# Side-chain changes in a minibinder against an Actinomycetota cyclic nucleotide-binding domain-containing protein

The target was a cyclic nucleotide-binding domain-containing protein from Actinomycetota.

Target sequence: MAARTRELDLGDIWLFSACSAGQLRTIRRQVEEVTVPAGKVLVEEGTVGREFFFIVEGTATVKVGGRKVATLGPGNYFGELSLLDHKPRSATVASDTDMVLLVLDQRRFNGLLDELPTLAHKLLAAMAQRIREADAKAVN

Starting minibinder: QKEEKSKEEILYSSIAAKLIYLEKYLEKNGMSEEDKELIEEIKSRLIKHADNYEFLSFLASFLN

Structure prediction before any mutation:
Amino acid sequence: MAARTRELDLGDIWLFSACSAGQLRTIRRQVEEVTVPAGKVLVEEGTVGREFFFIVEGTATVKVGGRKVATLGPGNYFGELSLLDHKPRSATVASDTDMVLLVLDQRRFNGLLDELPTLAHKLLAAMAQRIREADAKAVN
Amino acid sequence: QKEEKSKEEILYSSIAAKLIYLEKYLEKNGMSEEDKELIEEIKSRLIKHADNYEFLSFLASFLN
């Protein structure tokens, strides 16, 4: 079965899990599907970027100051912090493989927040989850 | 001389700014009791670890 990932995977992403089918259609209309080859720089440390990325297919490496700090794969997303302020990217993300991405810019993201109030709540919950993970890793 | 802003201060400020953005948005558009509880939890954990580079860098790299 060939997966039509842009339709099916959005509802499976926890960030959009509370959205109805109609809401998911609204979100899909605001995102752009982009394919990129392996070795493409998606975001560059020190530049101001205003895009949020979802990985549909492929993997990417996150580097800070030239050092690899993480690998991201399908279902991961990055750049959500850049949607919330105007600070330069703190990391470089580059494709390891050919990738399929869903891309959402800040203007369209703000429109989704207005249209889908539960989205802001879900982002807040995601921040809490990430903080709980960081706290557990720090081992009080 | 004034020490350069510590890496912890830079990371803390970035994370706090994003929380403030969401908080202001929710205040304008209806903030639930659950939202208030989550905001309080996030603030509490950030303050607890405000000088903890490992905590802040893990959080920032995961969200960035």

All structures and outcomes were computed by comparing predicted complexes, and none was measured.

## The rim of the interface

In round 1, A17G was predicted to keep the affinity of the reference (the best design so far, initially the starting sequence). The helix 1 alanine had no steady contact, and glycine only grazed target D85 and K87 in a shifted pose. The change was not retained.

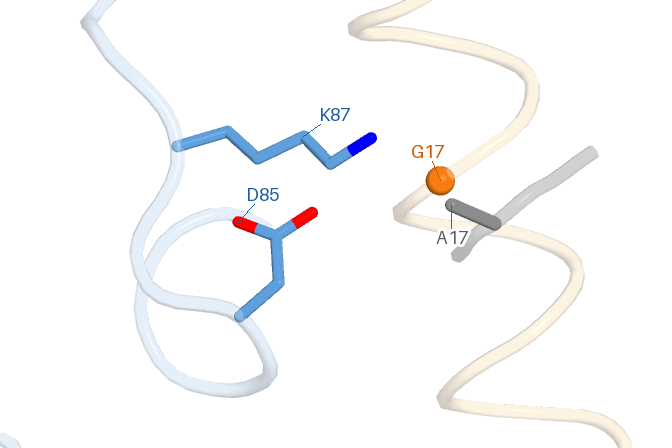
A17G near target D85 and K87, with the old side chain gray, the new one orange and target residues blue. Each close-up shows one of several predicted models, with close polar atoms joined by dashes; the text follows the consensus of the predictions, so the two can differ.

The F62N mutant of round 2 was expected to bind much as the reference did, and was set aside. In helix 3, phenylalanine packing against target R130 gave way to a backbone hydrogen bond with the same residue, so the ring seemed dispensable.

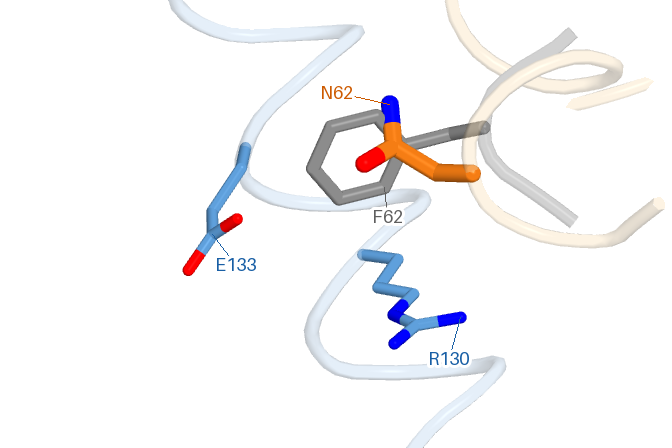
F62N beside target R130 and E133.

## Helix 2 and neighbouring helix 1 positions

In round 3, D35A improved predicted affinity and became the reference. The helix 2 aspartate had hydrogen-bonded to target H121 and packed against H121 and L124, whereas alanine only brushed them. The binder resettled, bringing its L11 onto target R130 and its Y12 onto I131 and A134, while its I42 and F55 lost some packing. A small, uncharged residue may have allowed a better seating.

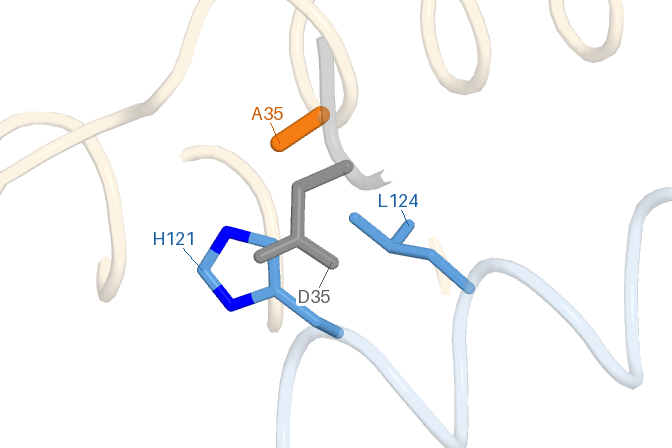
D35A beside target H121 and L124.

With Y12R in round 4, the modelled grip was far looser, and the change was rejected. The helix 1 tyrosine had packed on target I131 and A134 and hydrogen-bonded to D135; arginine yielded no reliable pose. A flexible, charged chain was probably a poor substitute for the ring on this nonpolar patch.

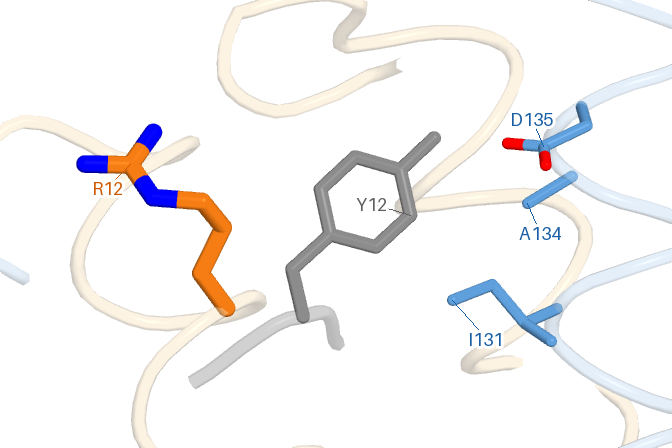
Y12R, laid onto the earlier design's pose, with target I131, A134 and D135.

Round 5 combined S6T, E9D and E54D, which were computed to be binding-neutral and were not kept. Binder position 6 exchanged a glancing contact with target T71 for one with V69, and neither acidic position touched the target steadily before or after.

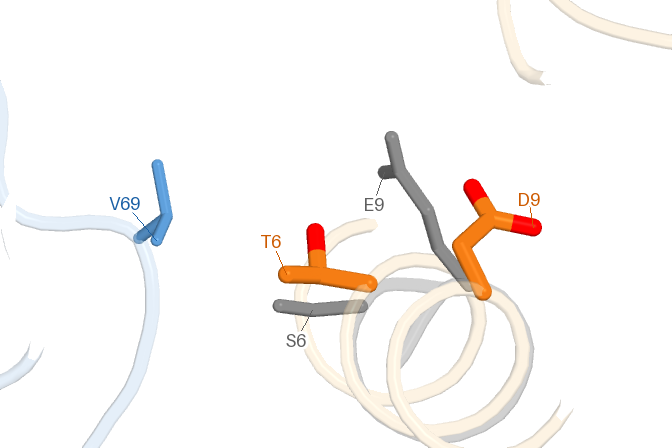
S6T and E9D with target V69, the old binder laid onto the new pose.

In round 6, the I42M variant was predicted to lose much affinity and was discarded. Isoleucine in helix 2 had packed on target M127 and A128, and methionine reached L124 and I131 as well. However, the pose shifted, and binder L11 and Y12 lost their packing. The longer chain may have propped the binder out of position despite its extra contacts.

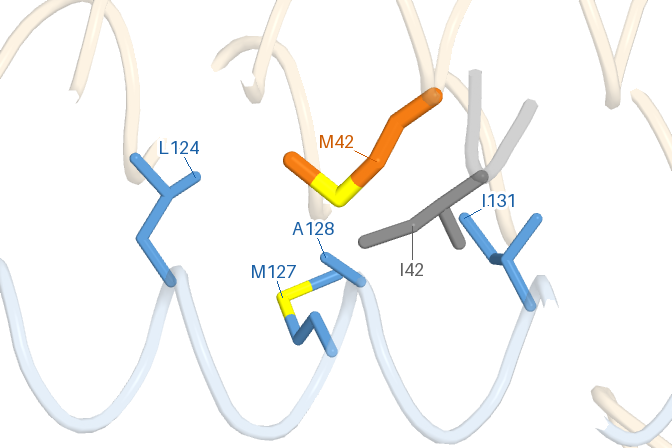
I42M among target L124, M127, A128 and I131.

The A35L mutant of round 7 was expected to bind far less avidly and was dropped. Where alanine had skimmed target H121 and L124, leucine left no dependable pose. Together with round 3, this suggested that the site favored smallness more than hydrophobicity.

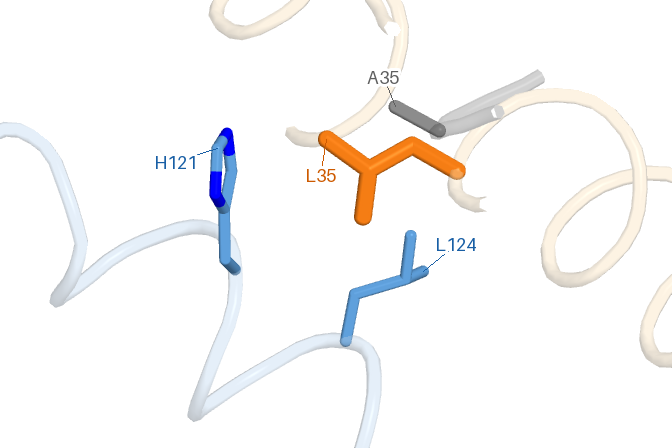
A35L with target H121 and L124.

In round 8, Y12F compromised predicted affinity and was not adopted. Without the hydroxyl, the hydrogen bond to target D135 was impossible, and in the shifted pose the ring also left I131 and A134. That bond may have held the ring in place.

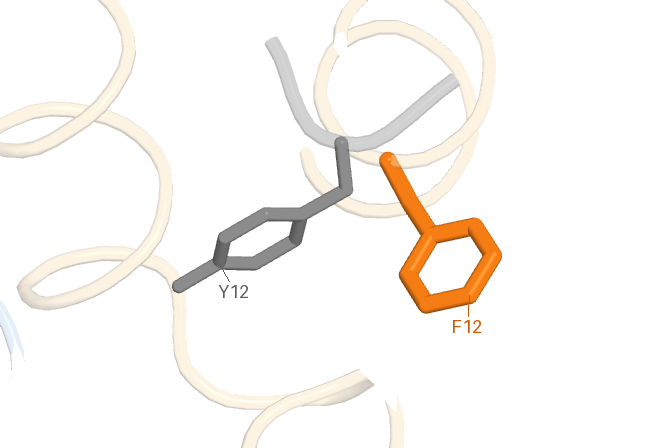
Y12F, with the old binder laid onto the new pose and no target residue near enough to draw.

R45E, in round 9, loosened the modelled grip and was rejected. The helix 2 arginine had packed on target I131 and R132 and formed a salt bridge with D135, despite the nearby positive charge of R132. Glutamate still touched I131 as the pose moved, but faced D135 with a like charge, so losing the bridge probably mattered.

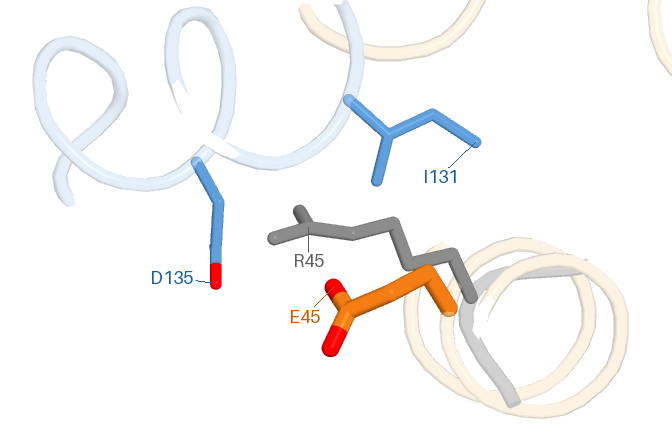
R45E with target I131 and D135, the old binder laid onto the new pose.

Round 10 introduced I15W, N29A and L38K, together predicted to be binding-neutral and not carried forward. Tryptophan kept the isoleucine's partners, target W14, M127 and I131. Position 29 moved from grazing target D114 to grazing P117 and H121, and lysine retained target L124 and A125 while adding A128. The pose shifted and binder L11 and Y12 lost their packing here too, so that loss alone did not decide an outcome.

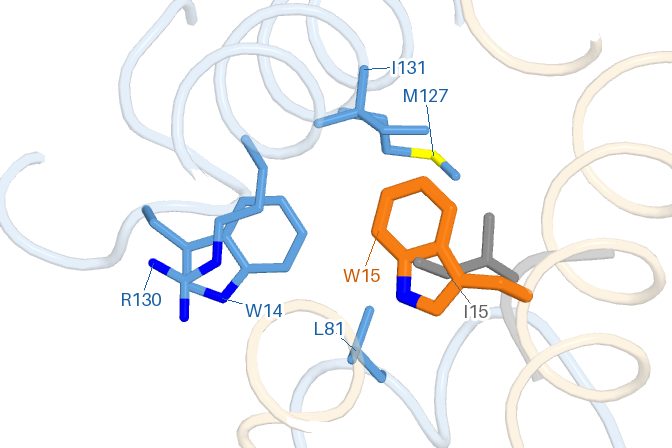
I15W among target W14, L81, M127, R130 and I131, the old binder laid onto the new pose.

In round 11, the R45H variant was predicted to lose affinity heavily and was discarded. Histidine, shorter and mostly neutral, packed on target I131 and D135 in a shifted pose without a salt bridge. Both replacements thus pointed to a need for arginine's reach and charge, although the contacts did not explain why histidine cost more than glutamate.

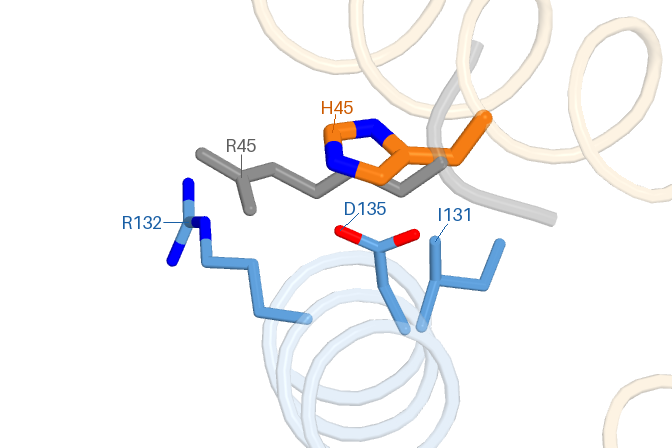
R45H beside target I131, R132 and D135.

## Helix 1 and its flanks

The I10M, L19H and Y21H mutant of round 12 was expected to bind far less avidly and was dropped. In a shifted pose, position 10 lost target L72 and N76, while H19 stayed on target M127 with a more polar side chain. Binder Y21 had packed on target F52, E80 and F109 and hydrogen-bonded to N110, whereas histidine met only L84. That loss was a plausible cause, but no change was tested alone.

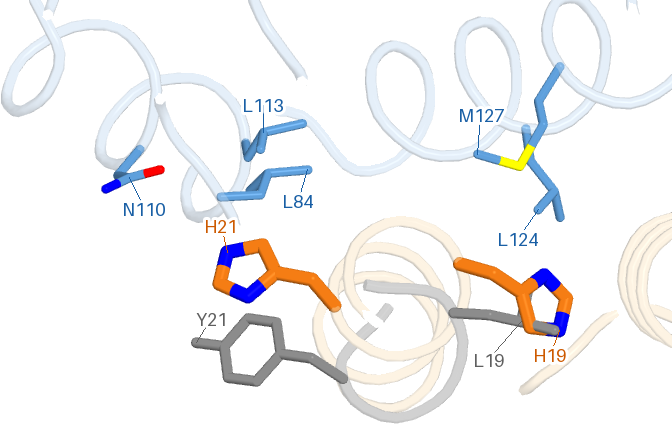
Y21H and L19H with target L84, N110, L113, L124 and M127, the old binder laid onto the new pose.

In round 13, L22E, N29D and L38F severely compromised predicted affinity and were rejected. No credible pose emerged. Binder L22 had lain against target A120, L123, L124 and M127, a hydrophobic patch where a carboxylate would probably be costly. Binder L38 had packed on target L124 and A125, and N29 had grazed D114, so the blame could not be assigned with certainty.

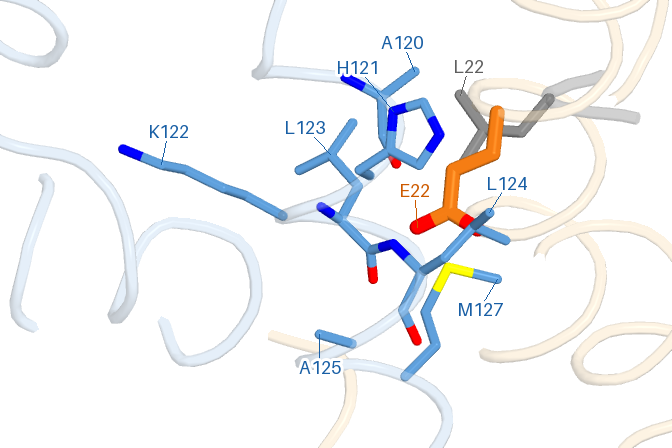
L22E, laid onto the earlier design's pose, with target residues A120 to A125 and M127.

With I10F in round 14, the modelled grip was about as tight as before, and the reference stood. The ring exchanged isoleucine's contacts with target L72 and N76 for V62, A70 and L72, suggesting that these strands had room for bulk without rewarding it.

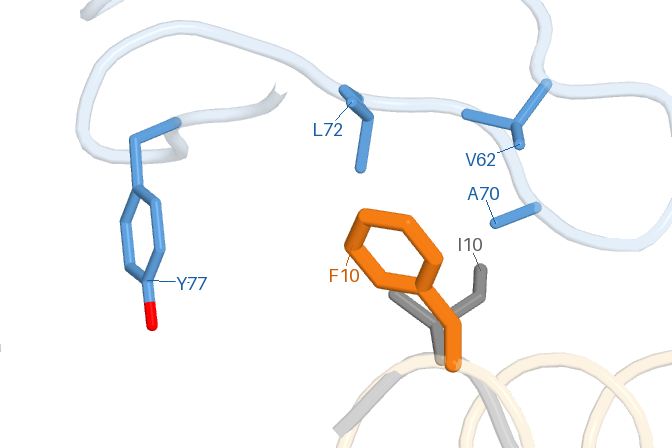
I10F with target V62, A70, L72 and Y77, the old binder laid onto the new pose.

K18L, in round 15, was a predicted gain for binding and became the reference. The helix 1 lysine had packed on target L15, Y77 and M127, with a backbone hydrogen bond to Y77. Leucine packed on target L15, F109 and M127, and binder S14 now made a backbone bond to Y77. Removing a charge from such nonpolar surroundings probably explained the gain.

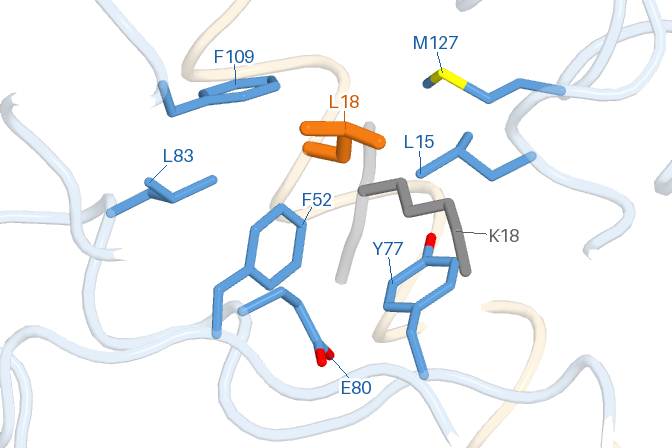
K18L among target L15, F52, Y77, E80, L83, F109 and M127.

In round 16, the N29D variant was predicted to keep the reference's affinity and was not retained. Only a faint contact with target D114 disappeared, making L22E or L38F the likelier cause of the round 13 result.

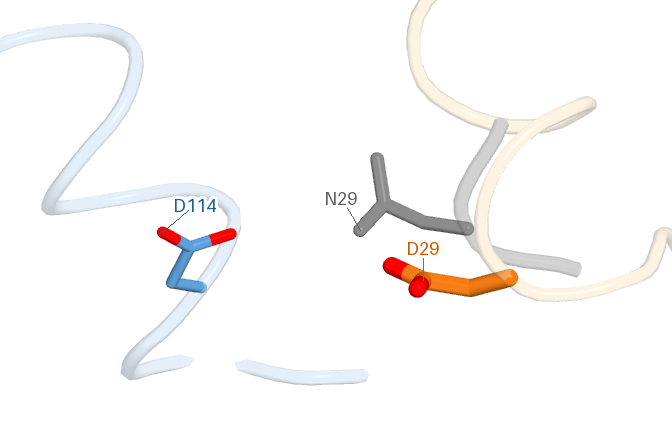
N29D near target D114.

The S14Q, A17S and F58K mutant of round 17 was expected to bind more avidly and became the reference. Like serine, glutamine packed on target Y77 and made a backbone hydrogen bond with it; it gave up E80 but added hydrogen bonds to N76 and the Y77 backbone. Binder S17 packed on target E80, which alanine had only brushed, and position 58 lost a slight contact with target K87. Binder E4 and K5 also formed hydrogen bonds with target T71 and V69, respectively. Glutamine's longer polar reach may have helped, but the three changes shared the credit.

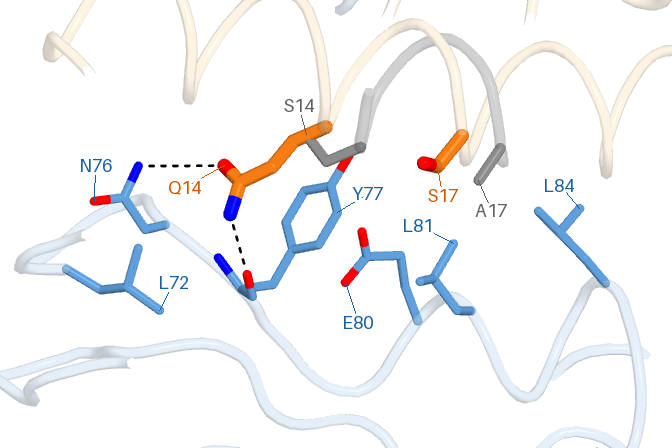
S14Q and A17S with target L72, N76, Y77, E80, L81 and L84.

In round 18, Q14Y, L26V and A35E sharply compromised predicted affinity and were discarded. The pose shifted, tyrosine kept none of glutamine's contacts, and binder E4 and K5 left the target strand. Position 26 moved from target A120 to L124, while glutamate restored a hydrogen bond to target H121. Lost bonding at 14 and renewed bulk at 35 were both plausible causes.

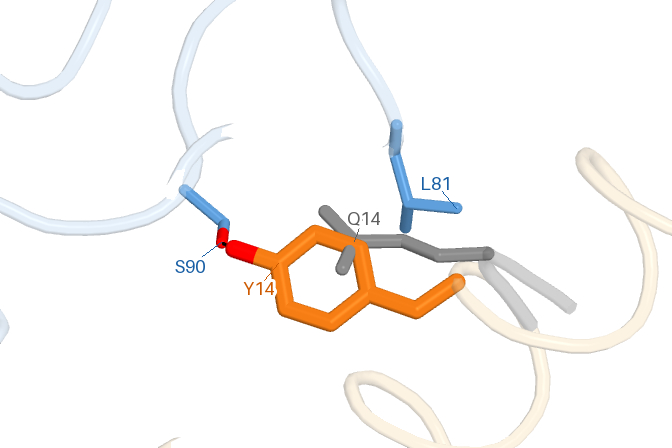
Q14Y with target L81 and S90, the old binder laid onto the new pose.

With E8P, I10W and E34L in round 19, the modelled grip was essentially unchanged, and they were not kept. Position 8 still made no steady contact, tryptophan traded target L72 for V62 and A91 while keeping A70, and leucine packed on target H121, which glutamate had grazed. These additions may have offset the lost strand contacts of binder E4 and K5.

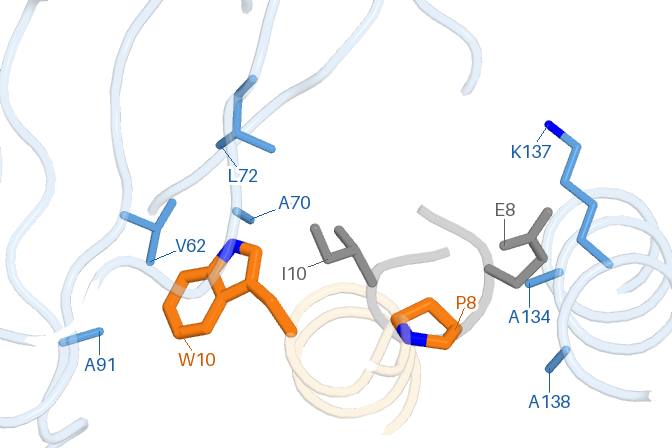
I10W and E8P with target V62, A70, L72, A91, A134, K137 and A138.

## The interface as a whole

The best design came from round 17 and carried S14Q, A17S, K18L, D35A and F58K. Its interface was confidently modelled, and it was predicted to bind far better than the start.

Final minibinder: QKEEKSKEEILYSQIASLLIYLEKYLEKNGMSEEAKELIEEIKSRLIKHADNYEFLSKLASFLN

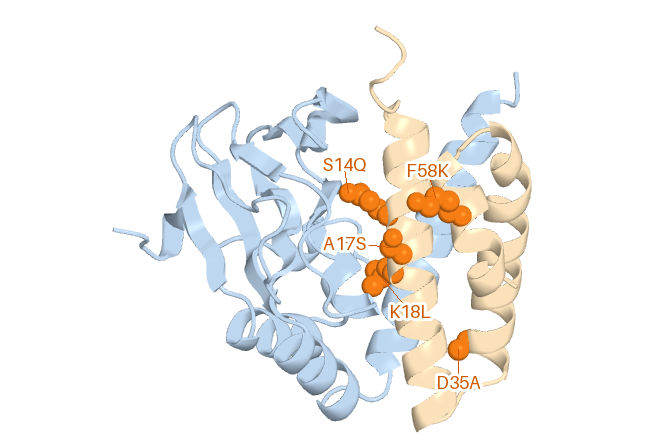
The final complex, with the target pale blue, the binder pale orange and side chains differing from the start as orange spheres.

The predictions favored a hydrophobic core, with binder L18, L22 and I42 against the target surface formed by F109, L123, L124 and M127, and a small alanine at binder position 35. Around it, they favored binder Y12 and R45 bonding to target D135 and, on evidence from combined changes only, Y21 bonding to target N110 and Q14 to target N76 and Y77. Binder positions 10, 29 and 62 tolerated substitution. The predictions argued against larger residues at 35, methionine at 42, loss of the tyrosine at 12 or the arginine at 45, and charge within the nonpolar core at 18 and probably 22.